Q: The target is an anti-sigma factor antagonist from Bacteroidota, possibly a single domain of it: MINTEKRGRIEIVSLTESKLNALTAETFREEVTLLFSENNSRVIINLTGVDYIDSTGFGALLSLLRVAKNNYGMLKLCSPEEPVKKIFSTLHLDSIFEIYSNLDECLKSFS

The starting nanobody, numbered sequentially along its chain, is: QVQLQESGGGLVQAGGSLRLSCAASGNVSSLEYMGWYRQAPGKEREFVAAILRDGITLYADSVKGRFTISRDNAKNTVYLQMNSLKPEDTAVYYCASDFGSYWGQGTQVTVSS

This is the structural model for those sequences.
């Protein structure tokens, strides 16, 4: 479901699917949750290529944000495609997720 | 499936208050996001307020300090307390759940000057 890349202490997550929906969200949540098995984990979800997130997908992302906070870790999002970026704004969820235009800006935010 | 039923709309003078309710029924076991949107005639629907299952609240800038959203998880009901109402608050108010997957029929709020 995901590909991971580590840069220093930061795990960078990419989806192998273009949709975060009822078919993919639970597996995505389970796999990313494992990256928070230790305290102080730093995880970026790179949304490049993700063109659809439904209610199950947003639920998974919110669950991961809570897991990160409970483990004193950080969850950040980057590179949302325009349709997805608009949905975050419409739902007013961009006030609680840290979302960056691209991976480089997101990586700089950990300095 | 989830059904949403709004109530509490009506006519009120500017400066007045109304309390809207939205009761959810059906398959309600995982309702994470419940919220209110509004649509005035000739305008697009806009976000008003939302509340998450854990109690985190979200507000549009135009209503902060005047509106308060709350929820009763045991009753699967969300409330919108609207104080200091202005004529520009006049709209049909819609309850939404499941990140916008389910919508109620709307309840009219009219604020006269």

Every structure and outcome here is a computational prediction, judged at the interface and not measured.

What does the edit F99R do to the nanobody?

A: This mutant is predicted to bind far more weakly. In CDR3, Phe99 lies against the target's Ser55, Phe58, Gly59, Leu62, Leu91 and Leu93, a largely nonpolar patch that probably suits a charge poorly. Arginine instead pairs with target Glu26, close to the like charge of Arg29. The pose shifts: binder Tyr33 leaves Leu91 and Leu93 for Ser55, and binder Glu32 meets target Ser63.

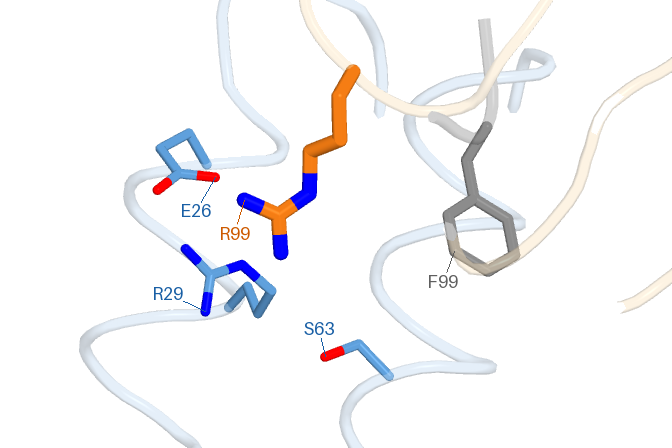
F99R near target Glu26, Arg29 and Ser63, with the old binder laid onto the new pose, the old side chain gray, the new one orange and target residues blue. Throughout, dashed lines are the polar contacts of just the one model drawn; some don't hold up in repeat predictions, and the text doesn't count them.

Q: What about V28T, in CDR1?

A: Computed binding goes up, and this mutant becomes the baseline. Neither valine nor the similarly shaped but more polar threonine keeps steady contact with the target, so contacts don't explain the gain.

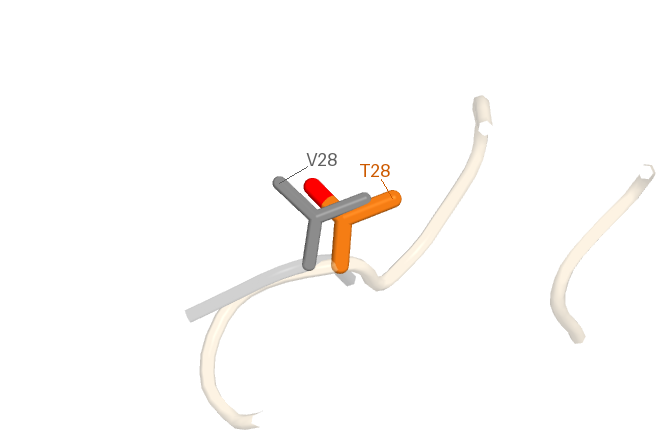
V28T, with no target residue close enough to draw.

Q: And L52A, in CDR2?

A: It is far inferior by the score. Binder Leu52 rests on target Leu62, and with alanine no reliable pose emerges. A methyl group is probably too short to maintain that hydrophobic contact.

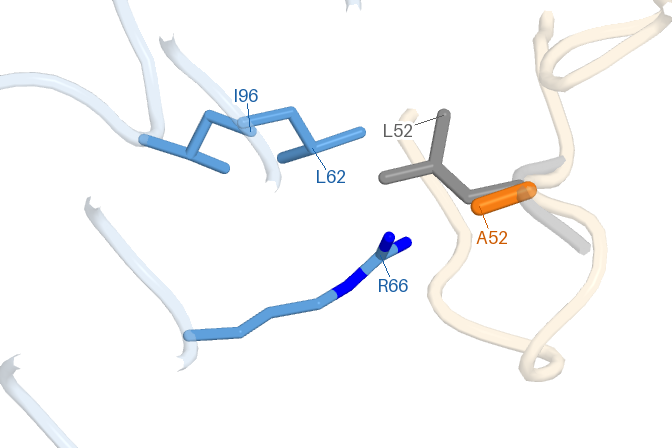
L52A laid onto the earlier design's pose, near target Leu62, Arg66 and Ile96.

Q: How does G100L, in CDR3, fare?

A: The mutant is predicted to bind more tightly, so the baseline now carries V28T and G100L. Glycine only grazes target Leu91, whereas leucine packs against it, plausibly burying more nonpolar surface.

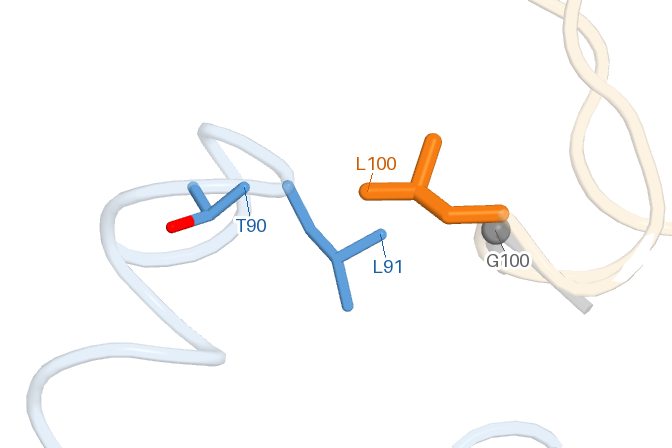
G100L beside target Thr90 and Leu91.

Q: What happens with Y33F, in CDR1?

A: Computed binding goes down sharply. Binder Tyr33 hydrogen-bonds to the backbone of target Leu91 and nestles against Leu91 and Leu93. Phenylalanine retains only the Leu91 packing. The two differ by just a hydroxyl, which suggests that this group anchors the ring.

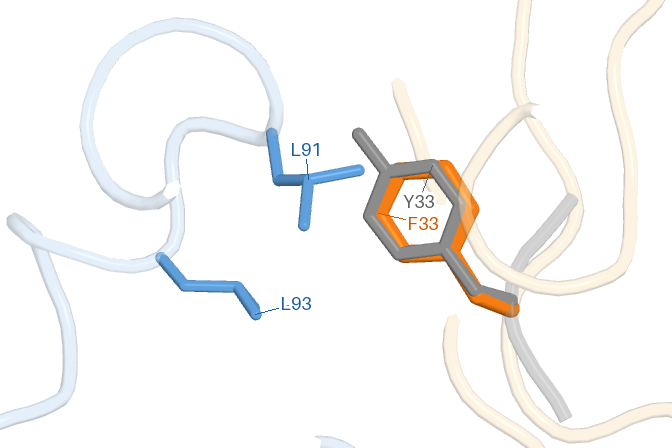
Y33F with target Leu91 and Leu93.

Q: And L100S?

A: The prediction is for much weaker binding. Small, polar serine hardly reaches target Leu91, which the binder's leucine covers. Like glycine, it seems to lack the nonpolar bulk this spot rewards.

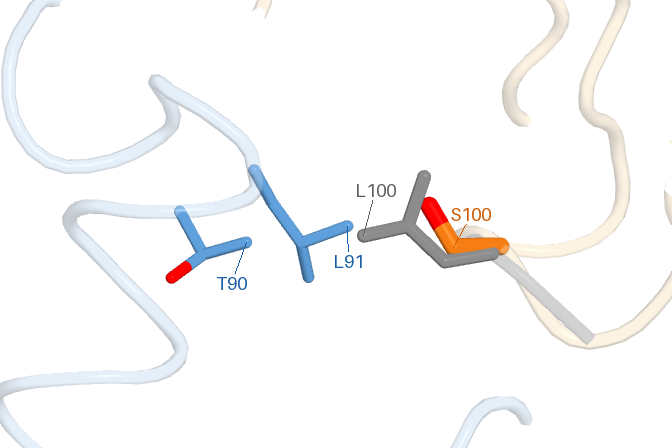
L100S next to target Thr90 and Leu91.

Q: What does F99V do?

A: By the score, it is far inferior to the baseline. Valine keeps the target's Ser55, Phe58 and Leu91 and picks up its Asp54 and Ile87, but gives up Gly59, Leu62 and Leu93. Binder Glu32 also loses its salt bridge to target Arg66. Being hydrophobic is apparently not enough without the ring's reach.

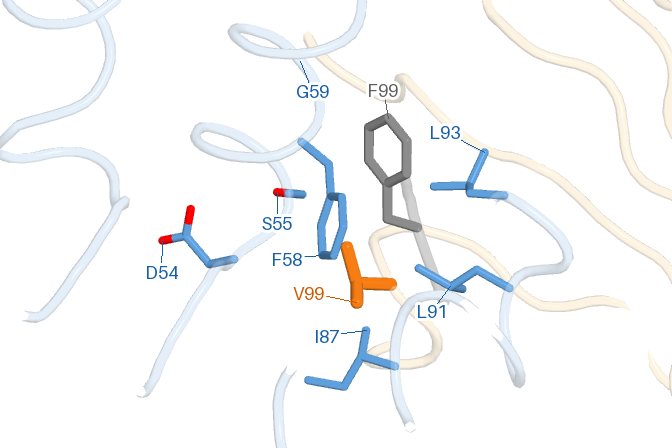
F99V among target Asp54, Ser55, Phe58, Gly59, Ile87, Leu91 and Leu93.

Q: How about S101R, in CDR3?

A: Computed binding is about the same, and the baseline keeps serine. Either side chain merely brushes target Ser55, so the added length and charge appear to find no partner.

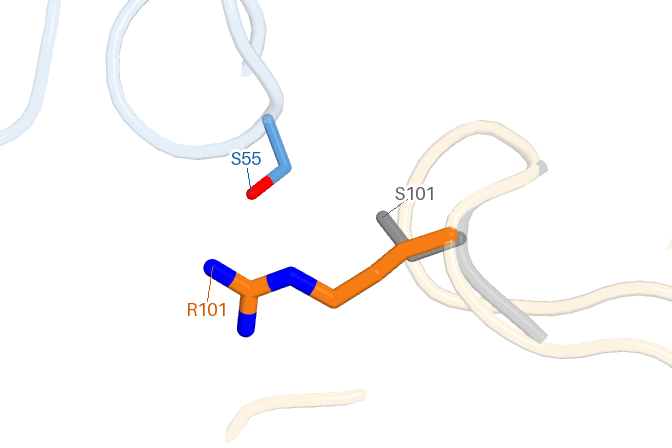
S101R near target Ser55.

Q: What comes of Y33M?

A: This mutant is predicted to bind much more weakly. Methionine loses tyrosine's hydrogen bond and Leu93 contact, and scarcely meets target Leu91. Binder Leu58 also moves from target His92 to Ile96. A flexible chain evidently replaces neither the ring nor its hydroxyl.

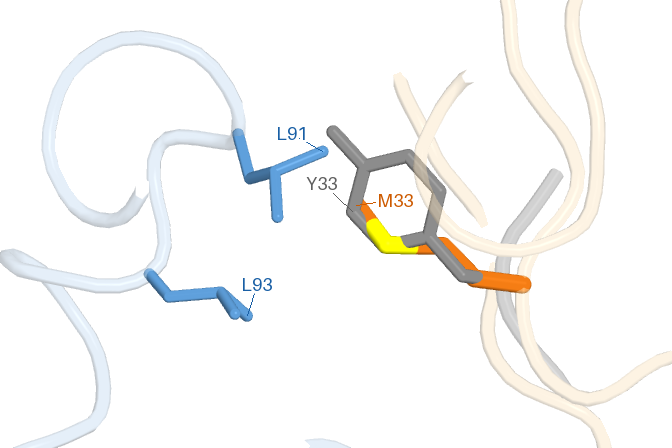
Y33M beside target Leu91 and Leu93.

Q: What if Y33I and L52D are made together?

A: The pair is far inferior by the score. No dependable pose is found, so the new contacts are unknown. Isoleucine cannot supply tyrosine's hydrogen bond to target Leu91, and aspartate brings a charge where leucine meets target Leu62. Either or both could be responsible.

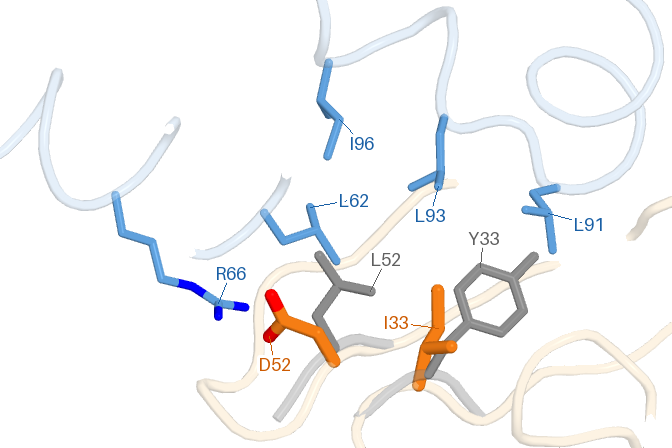
Y33I and L52D laid onto the earlier design's pose, near target Leu62, Arg66, Leu91, Leu93 and Ile96.

Q: And I56L, in CDR2?

A: Predicted binding is essentially unchanged, so the edit is not kept. Leucine settles against target Ile96, which isoleucine only skims, but that extra contact brings no clear benefit.

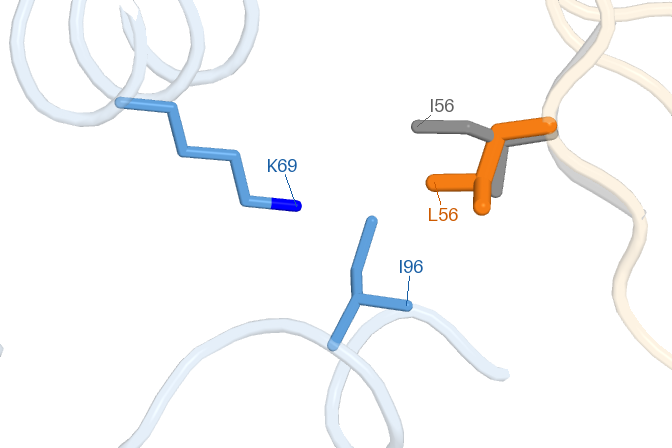
I56L with target Lys69 and Ile96.

Q: How do Y59F and F99L fare together?

A: Computed binding goes down a long way. In CDR2, binder residue 59 still hydrogen-bonds to target His92 through its backbone, which needs no hydroxyl. Leu99 holds the target's Ser55, Phe58 and Leu91 and adds its Asp54, but misses Gly59, Leu62 and Leu93. Binder Leu52 comes off Leu62 too. The resemblance to F99V points toward the missing ring, though neither edit is tested alone.

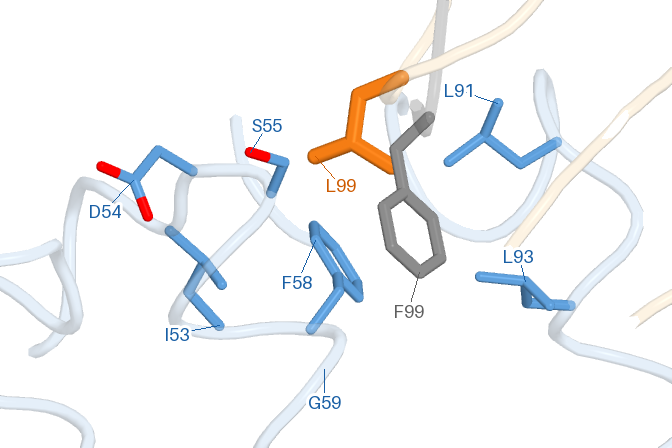
F99L amid target residues including Ser55, Phe58, Gly59, Leu91 and Leu93.

Q: What about I56S with F99N?

A: Much weaker binding is predicted, and the pose is too uncertain to read contacts from. Binder Ile56 has only a marginal contact with target Ile96 to lose, whereas small, polar asparagine replaces a ring spanning a hydrophobic patch. F99N is the likelier cause, but the pair cannot establish that.

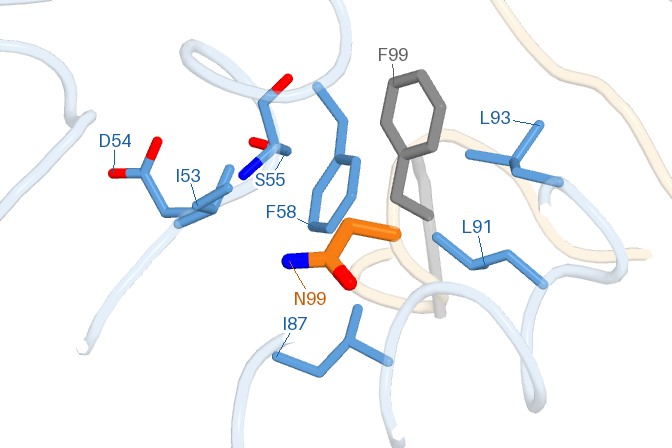
F99N with target residues including Ser55, Phe58, Leu91 and Leu93.

Q: And M34T with S101R?

A: This mutant is superior by the score, and both edits join the baseline. In CDR1, residue 34 has no lasting target contact before or after, and Arg101 still just brushes target Ser55. The binder's framework Phe47, however, gains packing against target Leu91. Since S101R alone is neutral, M34T may be adjusting the binder's shape, either by itself or together with the arginine.

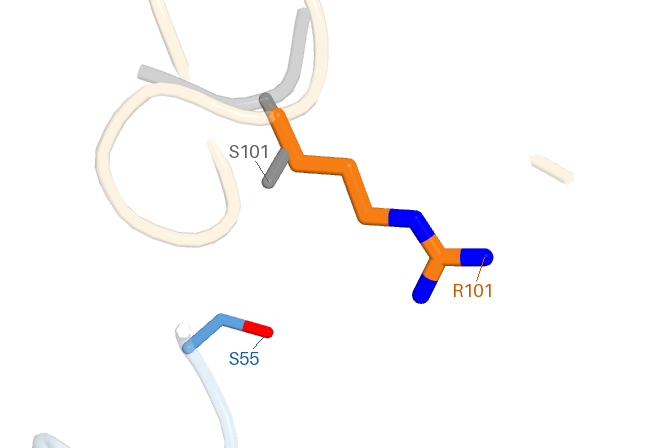
S101R beside target Ser55.

Q: What does L58A, in CDR2, do?

A: It is predicted to bind far more weakly. Binder Leu58 leans on His92, in a target loop. Alanine instead contacts target Ile96, as binder Leu52 and Ile56 now do. Meanwhile binder Phe47 loses Leu91, and binder Asp98 loses its hydrogen bond to target Ser55. Leucine's bulk seems to help seat the wider interface.

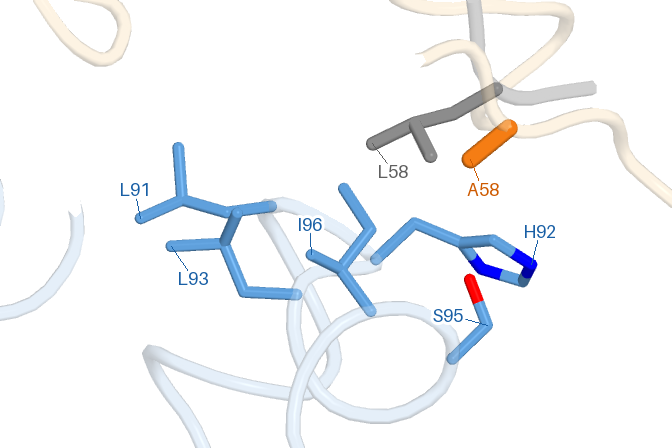
L58A near target Leu91, His92, Leu93, Ser95 and Ile96.

Q: How does L100Q compare?

A: Computed binding goes down. In the current baseline, Leu100 sits against both Thr90 and Leu91 of the target, and glutamine keeps only Leu91. It has the length that serine lacks, but its polar amide probably matches this surface less well than leucine does.

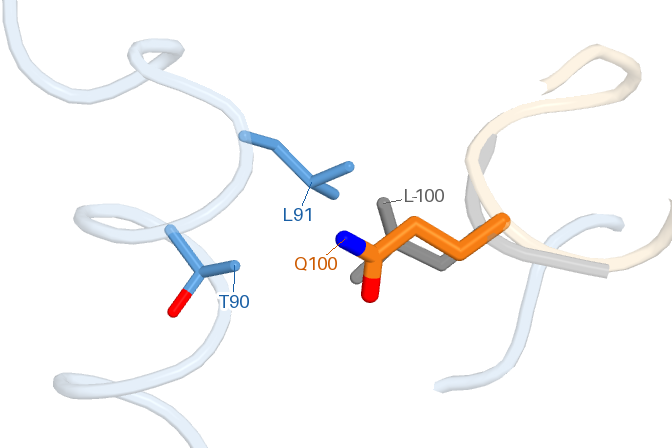
L100Q with target Thr90 and Leu91.

Q: What happens with Y33K and L100R together?

A: The score rates this mutant far inferior, and no trustworthy pose results. Both edits put positive charges where the binder meets nonpolar target Leu91, and tyrosine's hydrogen bond is given up as well. Burying those charges is likely costly, though their shares cannot be separated.

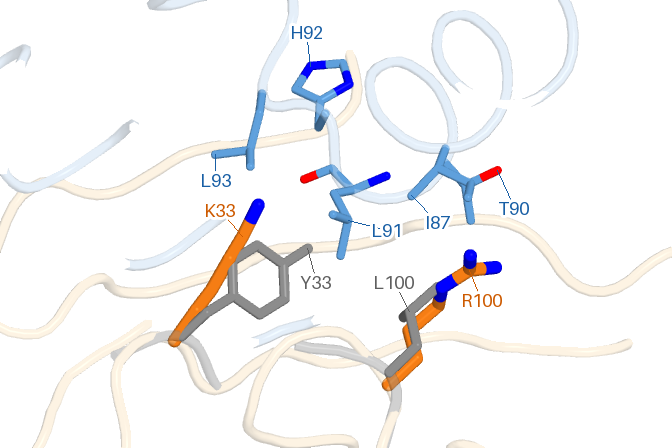
L100R and Y33K laid onto the earlier design's pose, near target Ile87, Thr90, Leu91, His92 and Leu93.

Q: And D54I, in CDR2?

A: The mutant is predicted to bind more weakly. The binder's Asp54 both lies against target Arg66 and forms a salt bridge with it. Isoleucine keeps the packing but has no charge, and binder Glu32 loses its own bridge to Arg66. The two acids may hold that arginine in place together.

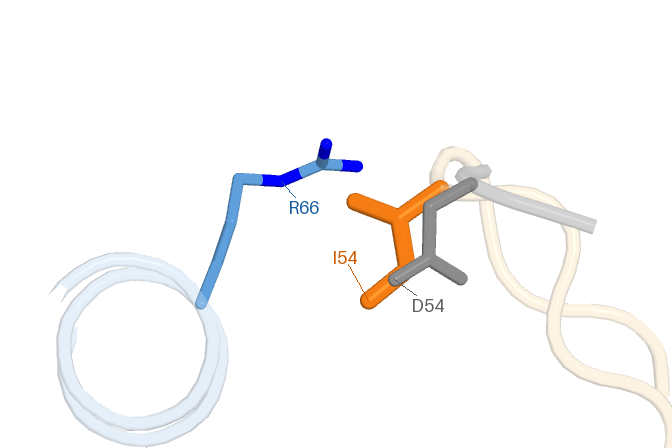
D54I beside target Arg66.

Q: Which design comes out best overall?

A: The one carrying V28T, M34T, G100L and S101R. It is predicted to bind far more tightly than the start, and its interface is modelled with confidence.

Its sequence is: QVQLQESGGGLVQAGGSLRLSCAASGNTSSLEYTGWYRQAPGKEREFVAAILRDGITLYADSVKGRFTISRDNAKNTVYLQMNSLKPEDTAVYYCASDFLRYWGQGTQVTVSS

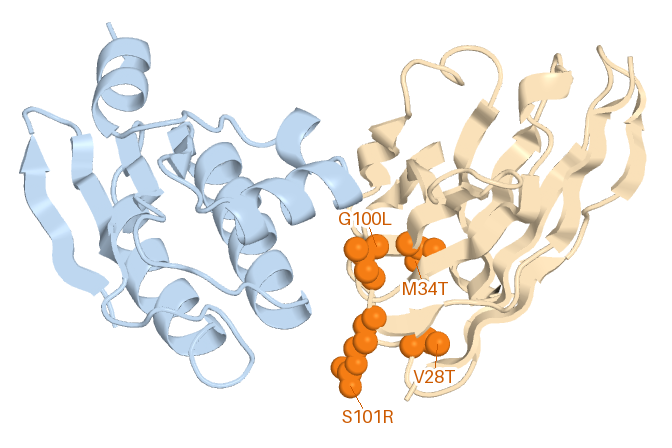
The whole final complex, with the target pale blue, the binder pale orange and side chains that differ from the start as orange spheres.

Q: What does this target want from a binder?

A: The predictions favor close nonpolar packing on its helices around Leu62, Leu91 and Leu93. On the binder, that means a broad ring like Phe99, tyrosine at 33 to pack and hydrogen-bond to the Leu91 backbone, and leucines at 52, 58 and 100 against the target's Leu62, His92 and Thr90 with Leu91, respectively. They also favor acidic side chains, Asp54 alongside Glu32, facing target Arg66.

The modelled interface draws further support from binder Phe47 against Leu91 and His92, and from hydrogen bonds linking Tyr37 to the Thr90 backbone, Asp98 to Ser55, and the backbone of Tyr59 to His92. Binder positions 56 and 101 tolerate the single edits tried there, and improved designs carry threonine at 28 and 34, away from the target.

The predictions argue against shrinking the hydrophobic side chains that carry the interface, making them polar or charged, removing the Tyr33 hydroxyl, or neutralizing the binder's Asp54.